# Shaping a minibinder for glyoxalase domain-containing protein 5

A tyrosine, with its broad ring and polar tip, stands out on one helix of the target, glyoxalase domain-containing protein 5. An alanine and a cysteine follow a turn later, and a second helix and charged strand residues complete the site. The binder is a 76-residue miniprotein with two helices and an acidic N-terminal tail. None of these binders has been made or assayed, so every structure and outcome is a computed prediction.

Target sequence: MTHSGITIKRLDHLVLTVADVAKTVQFYTNVLGMEEVTFKSTRKALKFGEQKINLHEAGKEFEPKANVPTPGSADICLIAHNHSIEDIINYLKACGVSIEEGPVERTGALGAIQSVYFRDPDKNLIEVSIY

Starting binder: DDDDDDDDDDEGLDGGARRKALRKKLRQNIAFLFQLLKNRYKAKRSGELTKSTAEIYYMLIRRTERRIARLIKKLQ

Backbone model:
């Protein structure tokens, strides 16, 4: 084993730039069960597991920021705790979320996953998967 | 099932801005409740309301109702 540089442990958080922070918070808390968090008095994040998604309002981004912060530019995969993809599909349908693709098998970081795809309020591509 | 929404996120705002944010959340939750009720009705009419999906709707509706009640109390 060679070791002489930076060693990344995990993704801690990412930032989404969104058109409407309140609308995004409602979607991710109602549909995906994430926890709304406020930090630095006014900033919003969505917490899940040991990670979070920080939110910037388009046109009012905090510095430093992405070079081209764009609502709808994200494509993310979230691993769910549910033990069947059918449970996930039923929850999405109950919430009125249209499934764009799935269930399908994909390759995750640790091996094969079962996935469904849908869109959030800014049309970011959201994949929810189980191993 | 303890599904409390930790909603103290607006404490850095003045009173008018806080009430505006709470009213926006209230409107959004009321709209979501109506969407859940509409979806359940559609599922029933189409024969797609199984025992398991009915239980999902029940849980989501009850959770949303509790959030609405909590928001109304905060606005009083």
């Amino acid at each position: 084993m060679t070791h002489s540089g930076i060693t990344i442990k995990r993704l801690d958080h990412l930032v989404l730039t969104v058109a409407d922070v309140a609308k995004t918070v409602q979607f991710y808390t109602n549909v995906l069960g994430m926890e709304e968090v406020t930090f630095k008095s006014t900033r919003k994040a969505l917490k899940f597991g040991e990670q979070k998604i920080n939110l910037h309002e388009a046109g009012k981004e905090f510095e430093p920021k992405a070079n081209v912060p764009t609502p709808g530019s994200a494509d993310i995969c979230l691993i769910a705790h549910n033990h069947s993809i059918e449970d996930i599909i039923n929850y999405l349908k109950a919430c009125g979320v249209s499934i764009e693709e799935g269930p399908v098998e994909r390759t995750g970081a640790l091996g094969a996953i079962q996935s469904v795809y849908f869109r959030d309020p800014d049309k970011n591509l959201i994949e929810v998967s189980i191993y | 099932d303890d599904d409390d929404d930790d909603d103290d996120d607006d404490e850095g705002l003045d009173g008018g801005a806080r009430r505006k944010a709470l009213r926006k959340k209230l409107r959004q939750n009321i709209a979501f409740l109506f969407q859940l009720l509409k979806n359940r009705y559609k599922a029933k009419r189409s024969g797609e309301l199984t025992k398991s999906t009915a239980e999902i709707y029940y849980m989501l509706i009850r959770r949303t109702e509790r959030r609405i009640a909590r928001l109304i109390k905060k606005l009083q």

At the start, the binder's first helix runs past target A22, Q26 and N30, while its second covers target N90, Y91, A94 and C95. The tail reaches target K44. Every change is to the binder, and each candidate is built from and compared with the best design so far.

## D6→E/D9→N/L36→Q

What happens when two tail aspartates are replaced and a first-helix leucine turns polar?

The combination is predicted to be damaging and is dropped. Binder N9 loses the aspartate's salt bridge with target K44, and E6 gives up a faint contact with target E36. Q36 grazes only target A94, where leucine also brushed C95. Binder L60 gains contact with A94, but the lost charge pair or leucine may matter more.

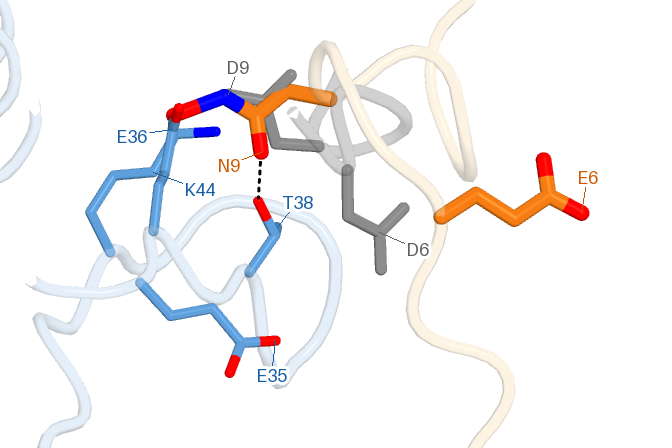
D9→N and D6→E with target E35, E36, T38 and K44; in close-ups, old side chains are gray, new ones orange and target residues blue. These views use one predicted model apiece and draw its polar contacts as dashes; the discussion ignores those that don't recur across predictions.

## D6→N

Does removing the charge at tail position 6 matter?

This change is predicted to be tolerated, without a gain. Binder D6 skims target E36, whereas N6 rests against target E35. A neutral amide might seem a better neighbor for glutamates, but the starting design stays ahead by default.

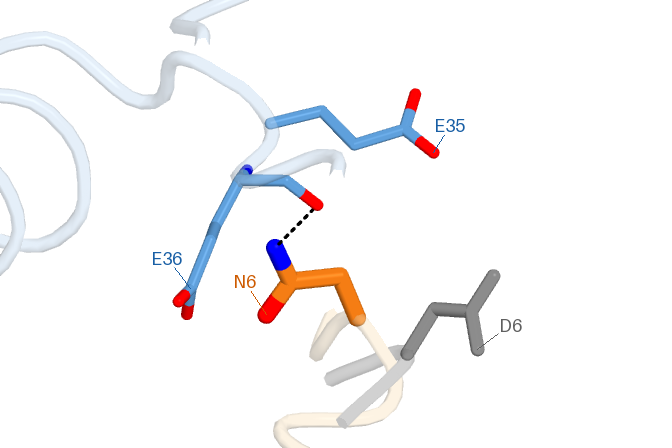
D6→N beside target E35 and E36.

## L36→Y/M59→Y/L60→K

How do two tyrosines and a lysine fare in place of three nonpolar helix residues?

They are predicted to be severely damaging, leaving no reliable binding arrangement. Binder L60 had lain against target Y91 and C95, with M59 brushing Y91 and L36 brushing A94 and C95. A charge on this nonpolar patch is a plausible cause, though the added rings could also crowd it.

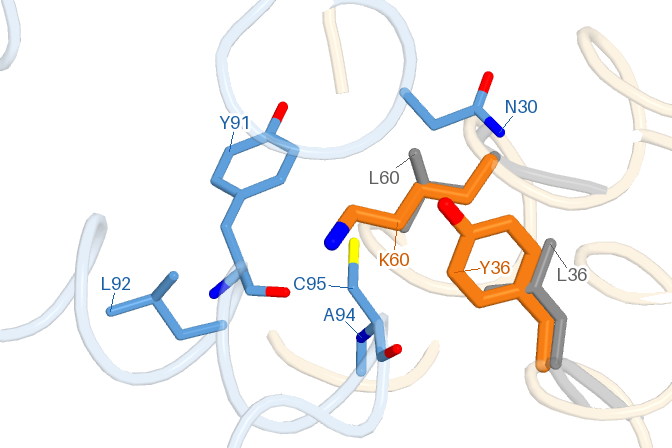
L60→K and L36→Y, overlaid on the earlier design's pose, with target N30, Y91, L92, A94 and C95.

## D6→E/K24→E/N39→D

What follows from a longer acid in the tail and two new acids in the first helix?

Severe damage is predicted, and the binder can no longer be placed with confidence. Binder K24 had formed a salt bridge with target D20, which glutamate would likely repel. Binder N39 had hydrogen-bonded to the backbone of target A94, and aspartate lacks its amide donor. Either could contribute.

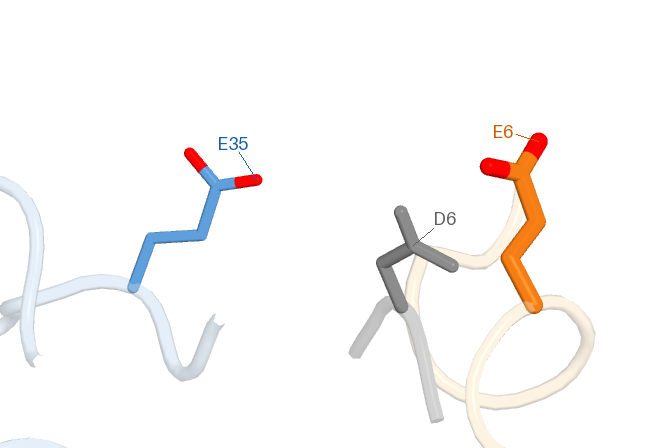
D6→E near target E35, with the candidate overlaid on the earlier design's pose.

## D9→E/N39→M/R67→Q

What is the effect of lengthening a tail acid and replacing a polar residue in each helix?

This candidate is predicted to be damaging. Binder E9 only grazes target T38 instead of pairing with K44. M39 trades the hydrogen bond to target A94 for contact with G96, and the shorter Q67 loses arginine's bond to target N30. Binder T53 also leaves target N90, so no single loss can be blamed.

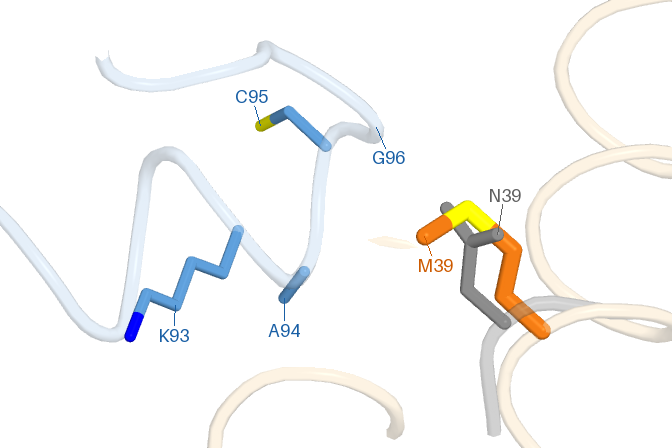
N39→M with target K93, A94, C95 and G96.

## Y57→F

Does this second-helix tyrosine need its hydroxyl?

Removing it is predicted to be tolerated. Both rings sit against target A94, suggesting that the hydroxyl adds little. With no improvement, Y57 is kept.

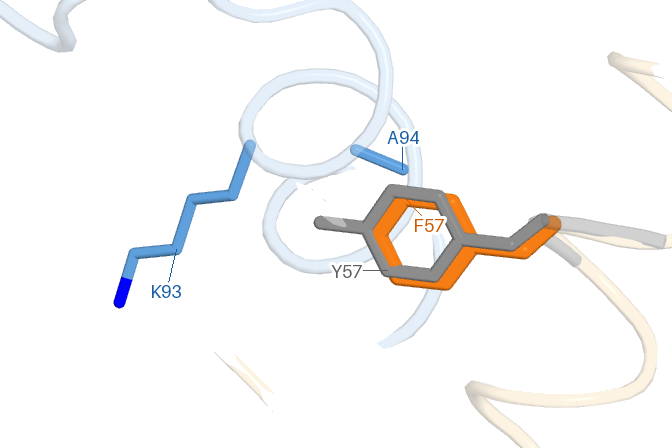
Y57→F beside target K93 and A94.

## Q28→F

How does an aromatic ring compare with glutamine in the first helix?

The change is predicted to be advantageous, making this the best design so far. Binder Q28 touched target A22 and Q26 and had a backbone hydrogen bond with Q26. F28 loses that bond but keeps both contacts and adds target K23. The ring probably covers the alanine and the carbon stems of its neighbors more fully. F28 is carried forward.

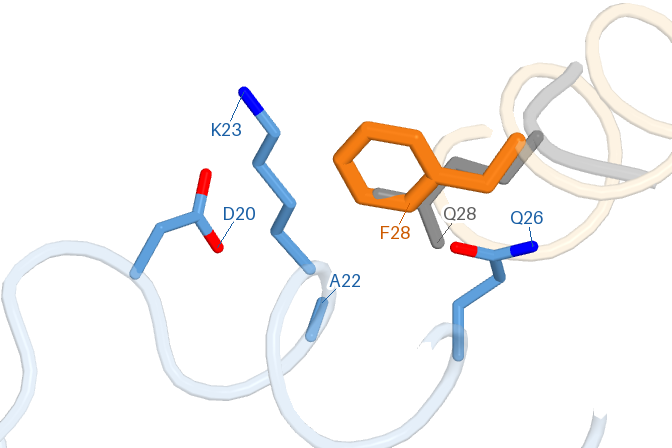
Q28→F with target D20, A22, K23 and Q26.

## D10→G/F32→L/I56→L

What comes of a tail glycine and a leucine in each helix?

The set is predicted to be highly damaging, with no dependable model of the complex. Binder D10 had paired with target K44, F32 had spanned target N30 and C95, and I56 had met target N90 and Y91. Glycine removes a charge, and leucine may be the wrong shape for either helix position, but these effects cannot be separated.

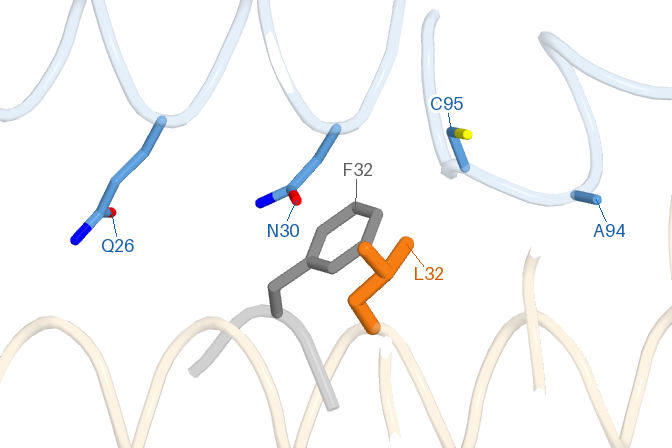
F32→L with target Q26, N30, A94 and C95.

## F32→Y/Y57→M/R63→N

What if one ring gains a hydroxyl, another gives way to methionine, and an arginine is shortened?

Together these are predicted to be severely damaging, and the binder's position becomes uncertain. Binder R63 had hydrogen-bonded to target Y91 and the backbone of N30, a reach asparagine probably lacks. The ring over target A94 is gone too, and a hydroxyl at binder position 32 may fit poorly near target C95.

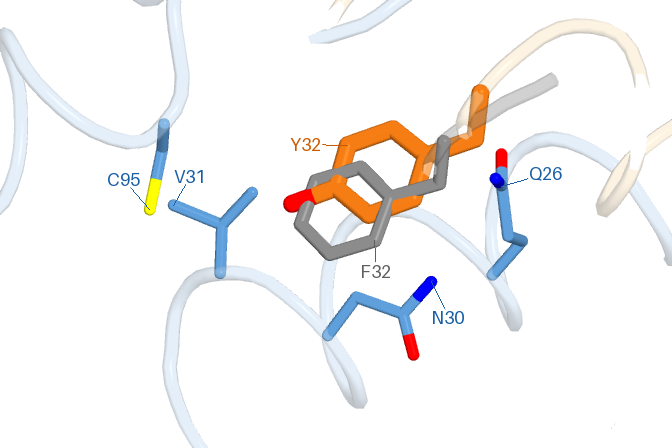
F32→Y with target Q26, N30, V31 and C95.

## K25→R

Can arginine stand in for this first-helix lysine?

The swap is predicted to be damaging, so lysine stays. Both form a salt bridge with target E36, and R25 even avoids lysine's close approach to the like-charged target K44. The contacts do not explain the result.

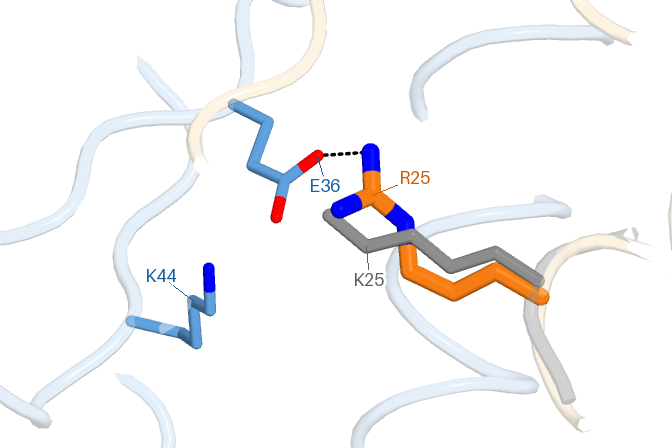
K25→R with target E36 and K44.

## D9→N/D10→Y/K24→W

What happens when two tail acids and a first-helix lysine all lose their charges?

The trio is predicted to be tolerated but offers no advance. Binder Y10 and W24 give up salt bridges with target K44 and D20, and F28 loses target A22 and K23. In return, W24 covers target A22 and Q26, and N9 makes backbone hydrogen bonds with target T38 and K44. Binder K25 and N29 now engage target Q26, while Q35 bonds to the backbone of target C95. Gains and losses appear to balance.

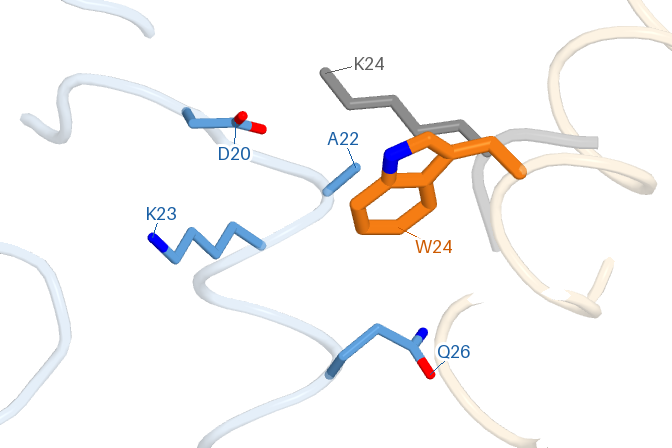
K24→W with target D20, A22, K23 and Q26.

## D6→E

What does a longer acid at tail position 6 do on its own?

It is predicted to be neutral and is not adopted. Binder D6 lies near the like-charged target E36, while E6 has no lasting contact. This suggests that the earlier damaging sets containing E6 suffered from their other changes.

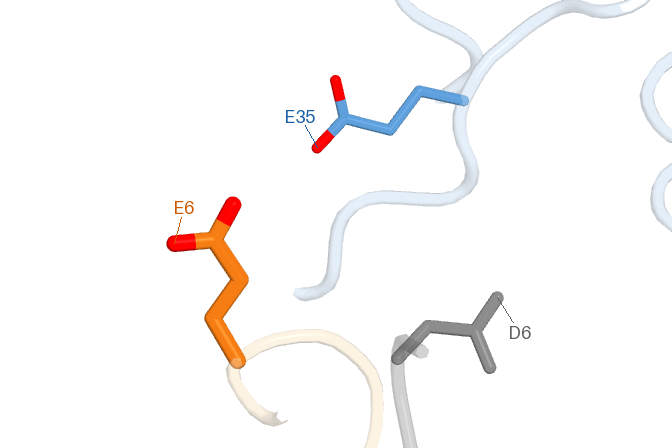
D6→E near target E35, with the previous binder overlaid on the new pose.

## D2→F/L60→M/R67→K

How does a ring near the N-terminus fare alongside two conservative second-helix changes?

All three together are predicted to be tolerated, leaving the best design so far in place. Binder M60 keeps the contacts with target Y91 and C95, K67 keeps the hydrogen bond to target N30, and position 2 stays clear. Binder R63 loses its bond to Y91, while D9 pairs with target K44 and N39 bonds to the backbone of target K93. Preserving the chemistry at 60 and 67 seems sufficient.

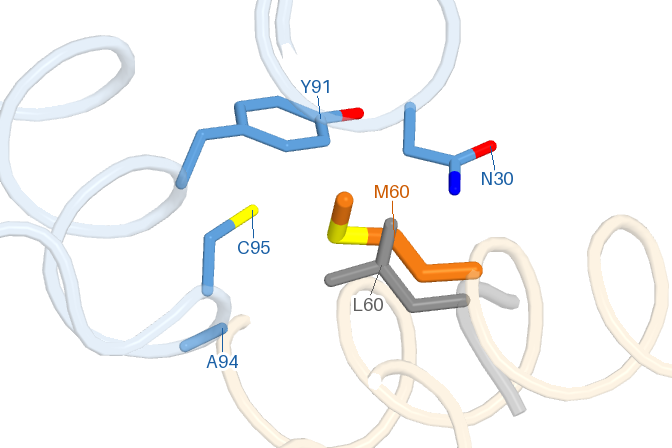
L60→M with target N30, Y91, A94 and C95.

## D2→N

Does the charge at binder position 2 count?

Its removal is predicted to make no real difference. Neither side chain holds a contact with the target, which probably explains why. D2 remains.

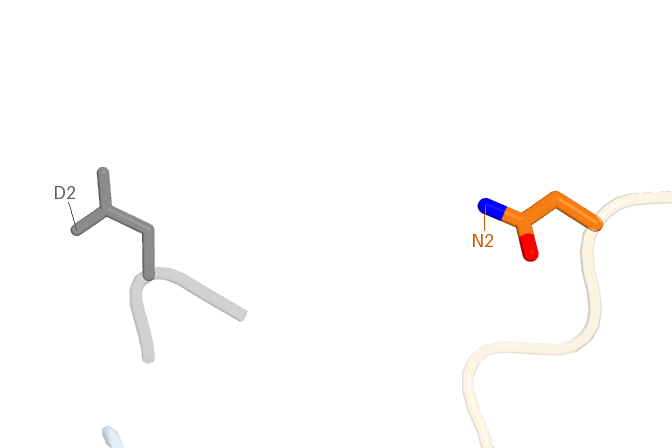
D2→N, with the previous binder overlaid on the new pose and no target residue near enough to draw.

## D8→P/N29→Q/T53→V

What results from a tail proline, a longer first-helix amide and a second-helix valine?

This combination is predicted to be advantageous and becomes the best design so far, with all three changes carried forward. Binder N29 only brushed target N30, whereas Q29 hydrogen-bonds to both Q26 and N30. V53 keeps threonine's contact with target N90, and position 8 stays off the target. Glutamine's extra reach is the most visible explanation, but no candidate isolates it.

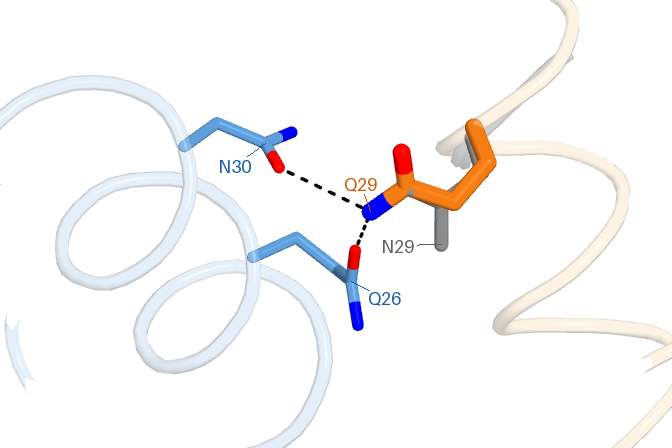
N29→Q with target Q26 and N30.

## D9→V/R40→F/K44→L

What happens when three charged binder residues become nonpolar?

The changes are predicted to be tolerated, with no benefit to justify keeping them. Binder V9 rests on target T38 as aspartate did. Binder positions 40 and 44, in the first helix, remain away from the target. A new hydrogen bond from binder N39 to the backbone of target K93 brings no evident gain.

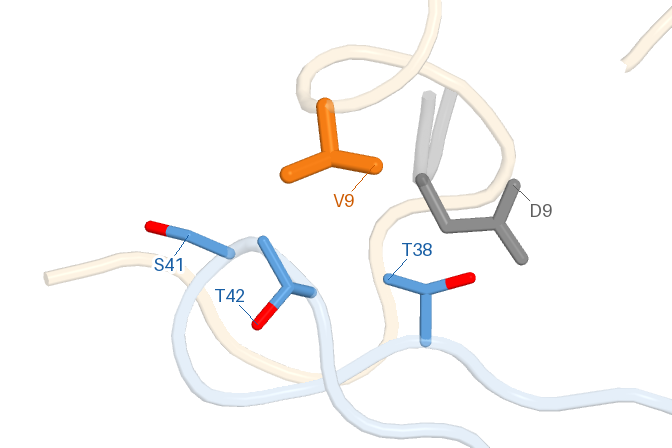
D9→V with target T38, S41 and T42, with the previous binder overlaid on the new pose.

## D4→P/D9→V/Y57→I

How do proline and valine in the tail combine with isoleucine in the second helix?

The result is predicted to be severely damaging. Binder I57 still meets target A94, now joined by I56 and L60, but F32 loses target C95 and M59 loses target Y91. V9 leaves target T38, and position 4 makes no contact either way. Since V9 was tolerated before, losing the ring at 57 may shift the helices, although P4 could also contribute.

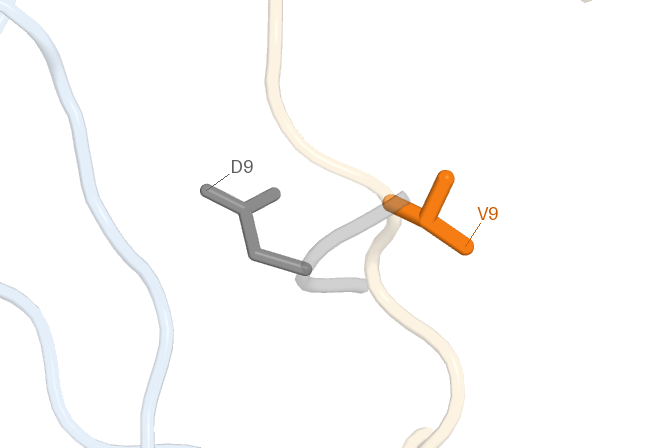
D9→V, with the previous binder overlaid on the new pose and no target residue within drawing range.

## D6→N/E65→R/A69→R

What do a tail asparagine and two more second-helix arginines bring?

They are predicted to be tolerated and are not retained. Binder N6 gains a hydrogen bond to target E35, and P8 settles against target E36. Positions 65 and 69 stay out of contact. Extra tail contacts again yield no clear improvement.

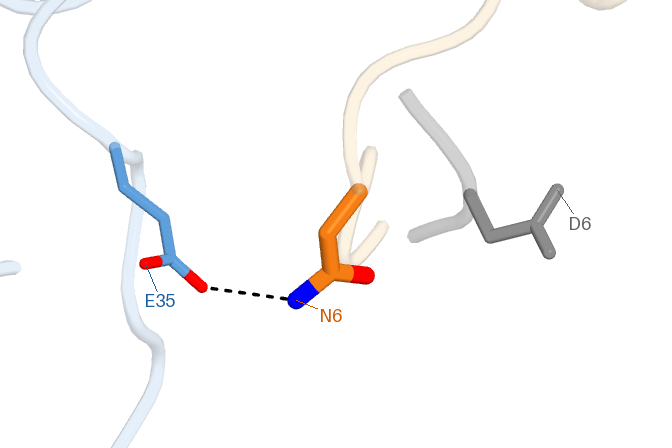
D6→N near target E35, with the previous binder overlaid on the new pose.

## The resulting design

The best design overall carries D8→P/Q28→F/N29→Q/T53→V. It is predicted to be strongly advantageous relative to the start, with a confidently modelled interface.

Final binder: DDDDDDDPDDEGLDGGARRKALRKKLRFQIAFLFQLLKNRYKAKRSGELTKSVAEIYYMLIRRTERRIARLIKKLQ

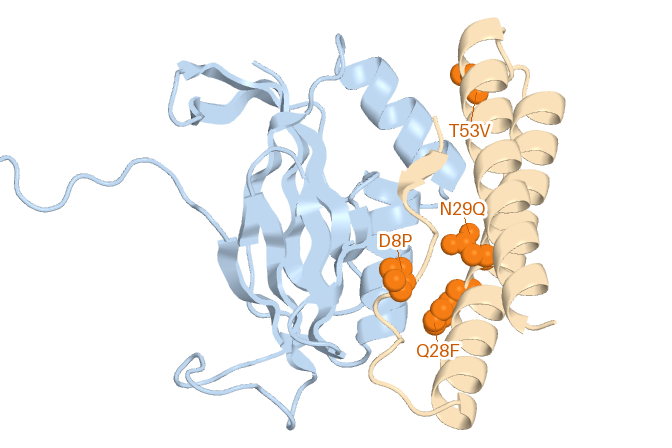
The final complex, with the target pale blue, the binder pale orange and side chains that differ from the start as orange spheres.

## What this target wants

The predictions favor nonpolar cover for target Y91, A94 and C95, supplied by binder F32, I56, M59, L60 and an aromatic ring at 57. Methionine is acceptable at 60 and phenylalanine at 57, and valine at 53 meets target N90. Phenylalanine at binder position 28, over target A22, K23 and Q26, is the one change shown to be advantageous alone.

Around these, the models favor hydrogen-bond donors with enough reach: binder Q29 for target Q26 and N30, R63 and arginine or lysine at 67 for N30, and N39 for the backbone of A94. Lysine is preferred to arginine at binder position 25, opposite target E36. Binder K24 pairs with target D20 and D10 with target K44, though other contacts appear able to compensate for both.

The predictions argue against lysine at binder position 60, an acid at 24, short side chains at 63 or 67, losing the ring at 57, and disturbing F32, L36 or N39. These warnings come from combined changes, so each is tentative. Changes at tail positions 2 and 6, or at helix positions away from the target, offer little predicted gain.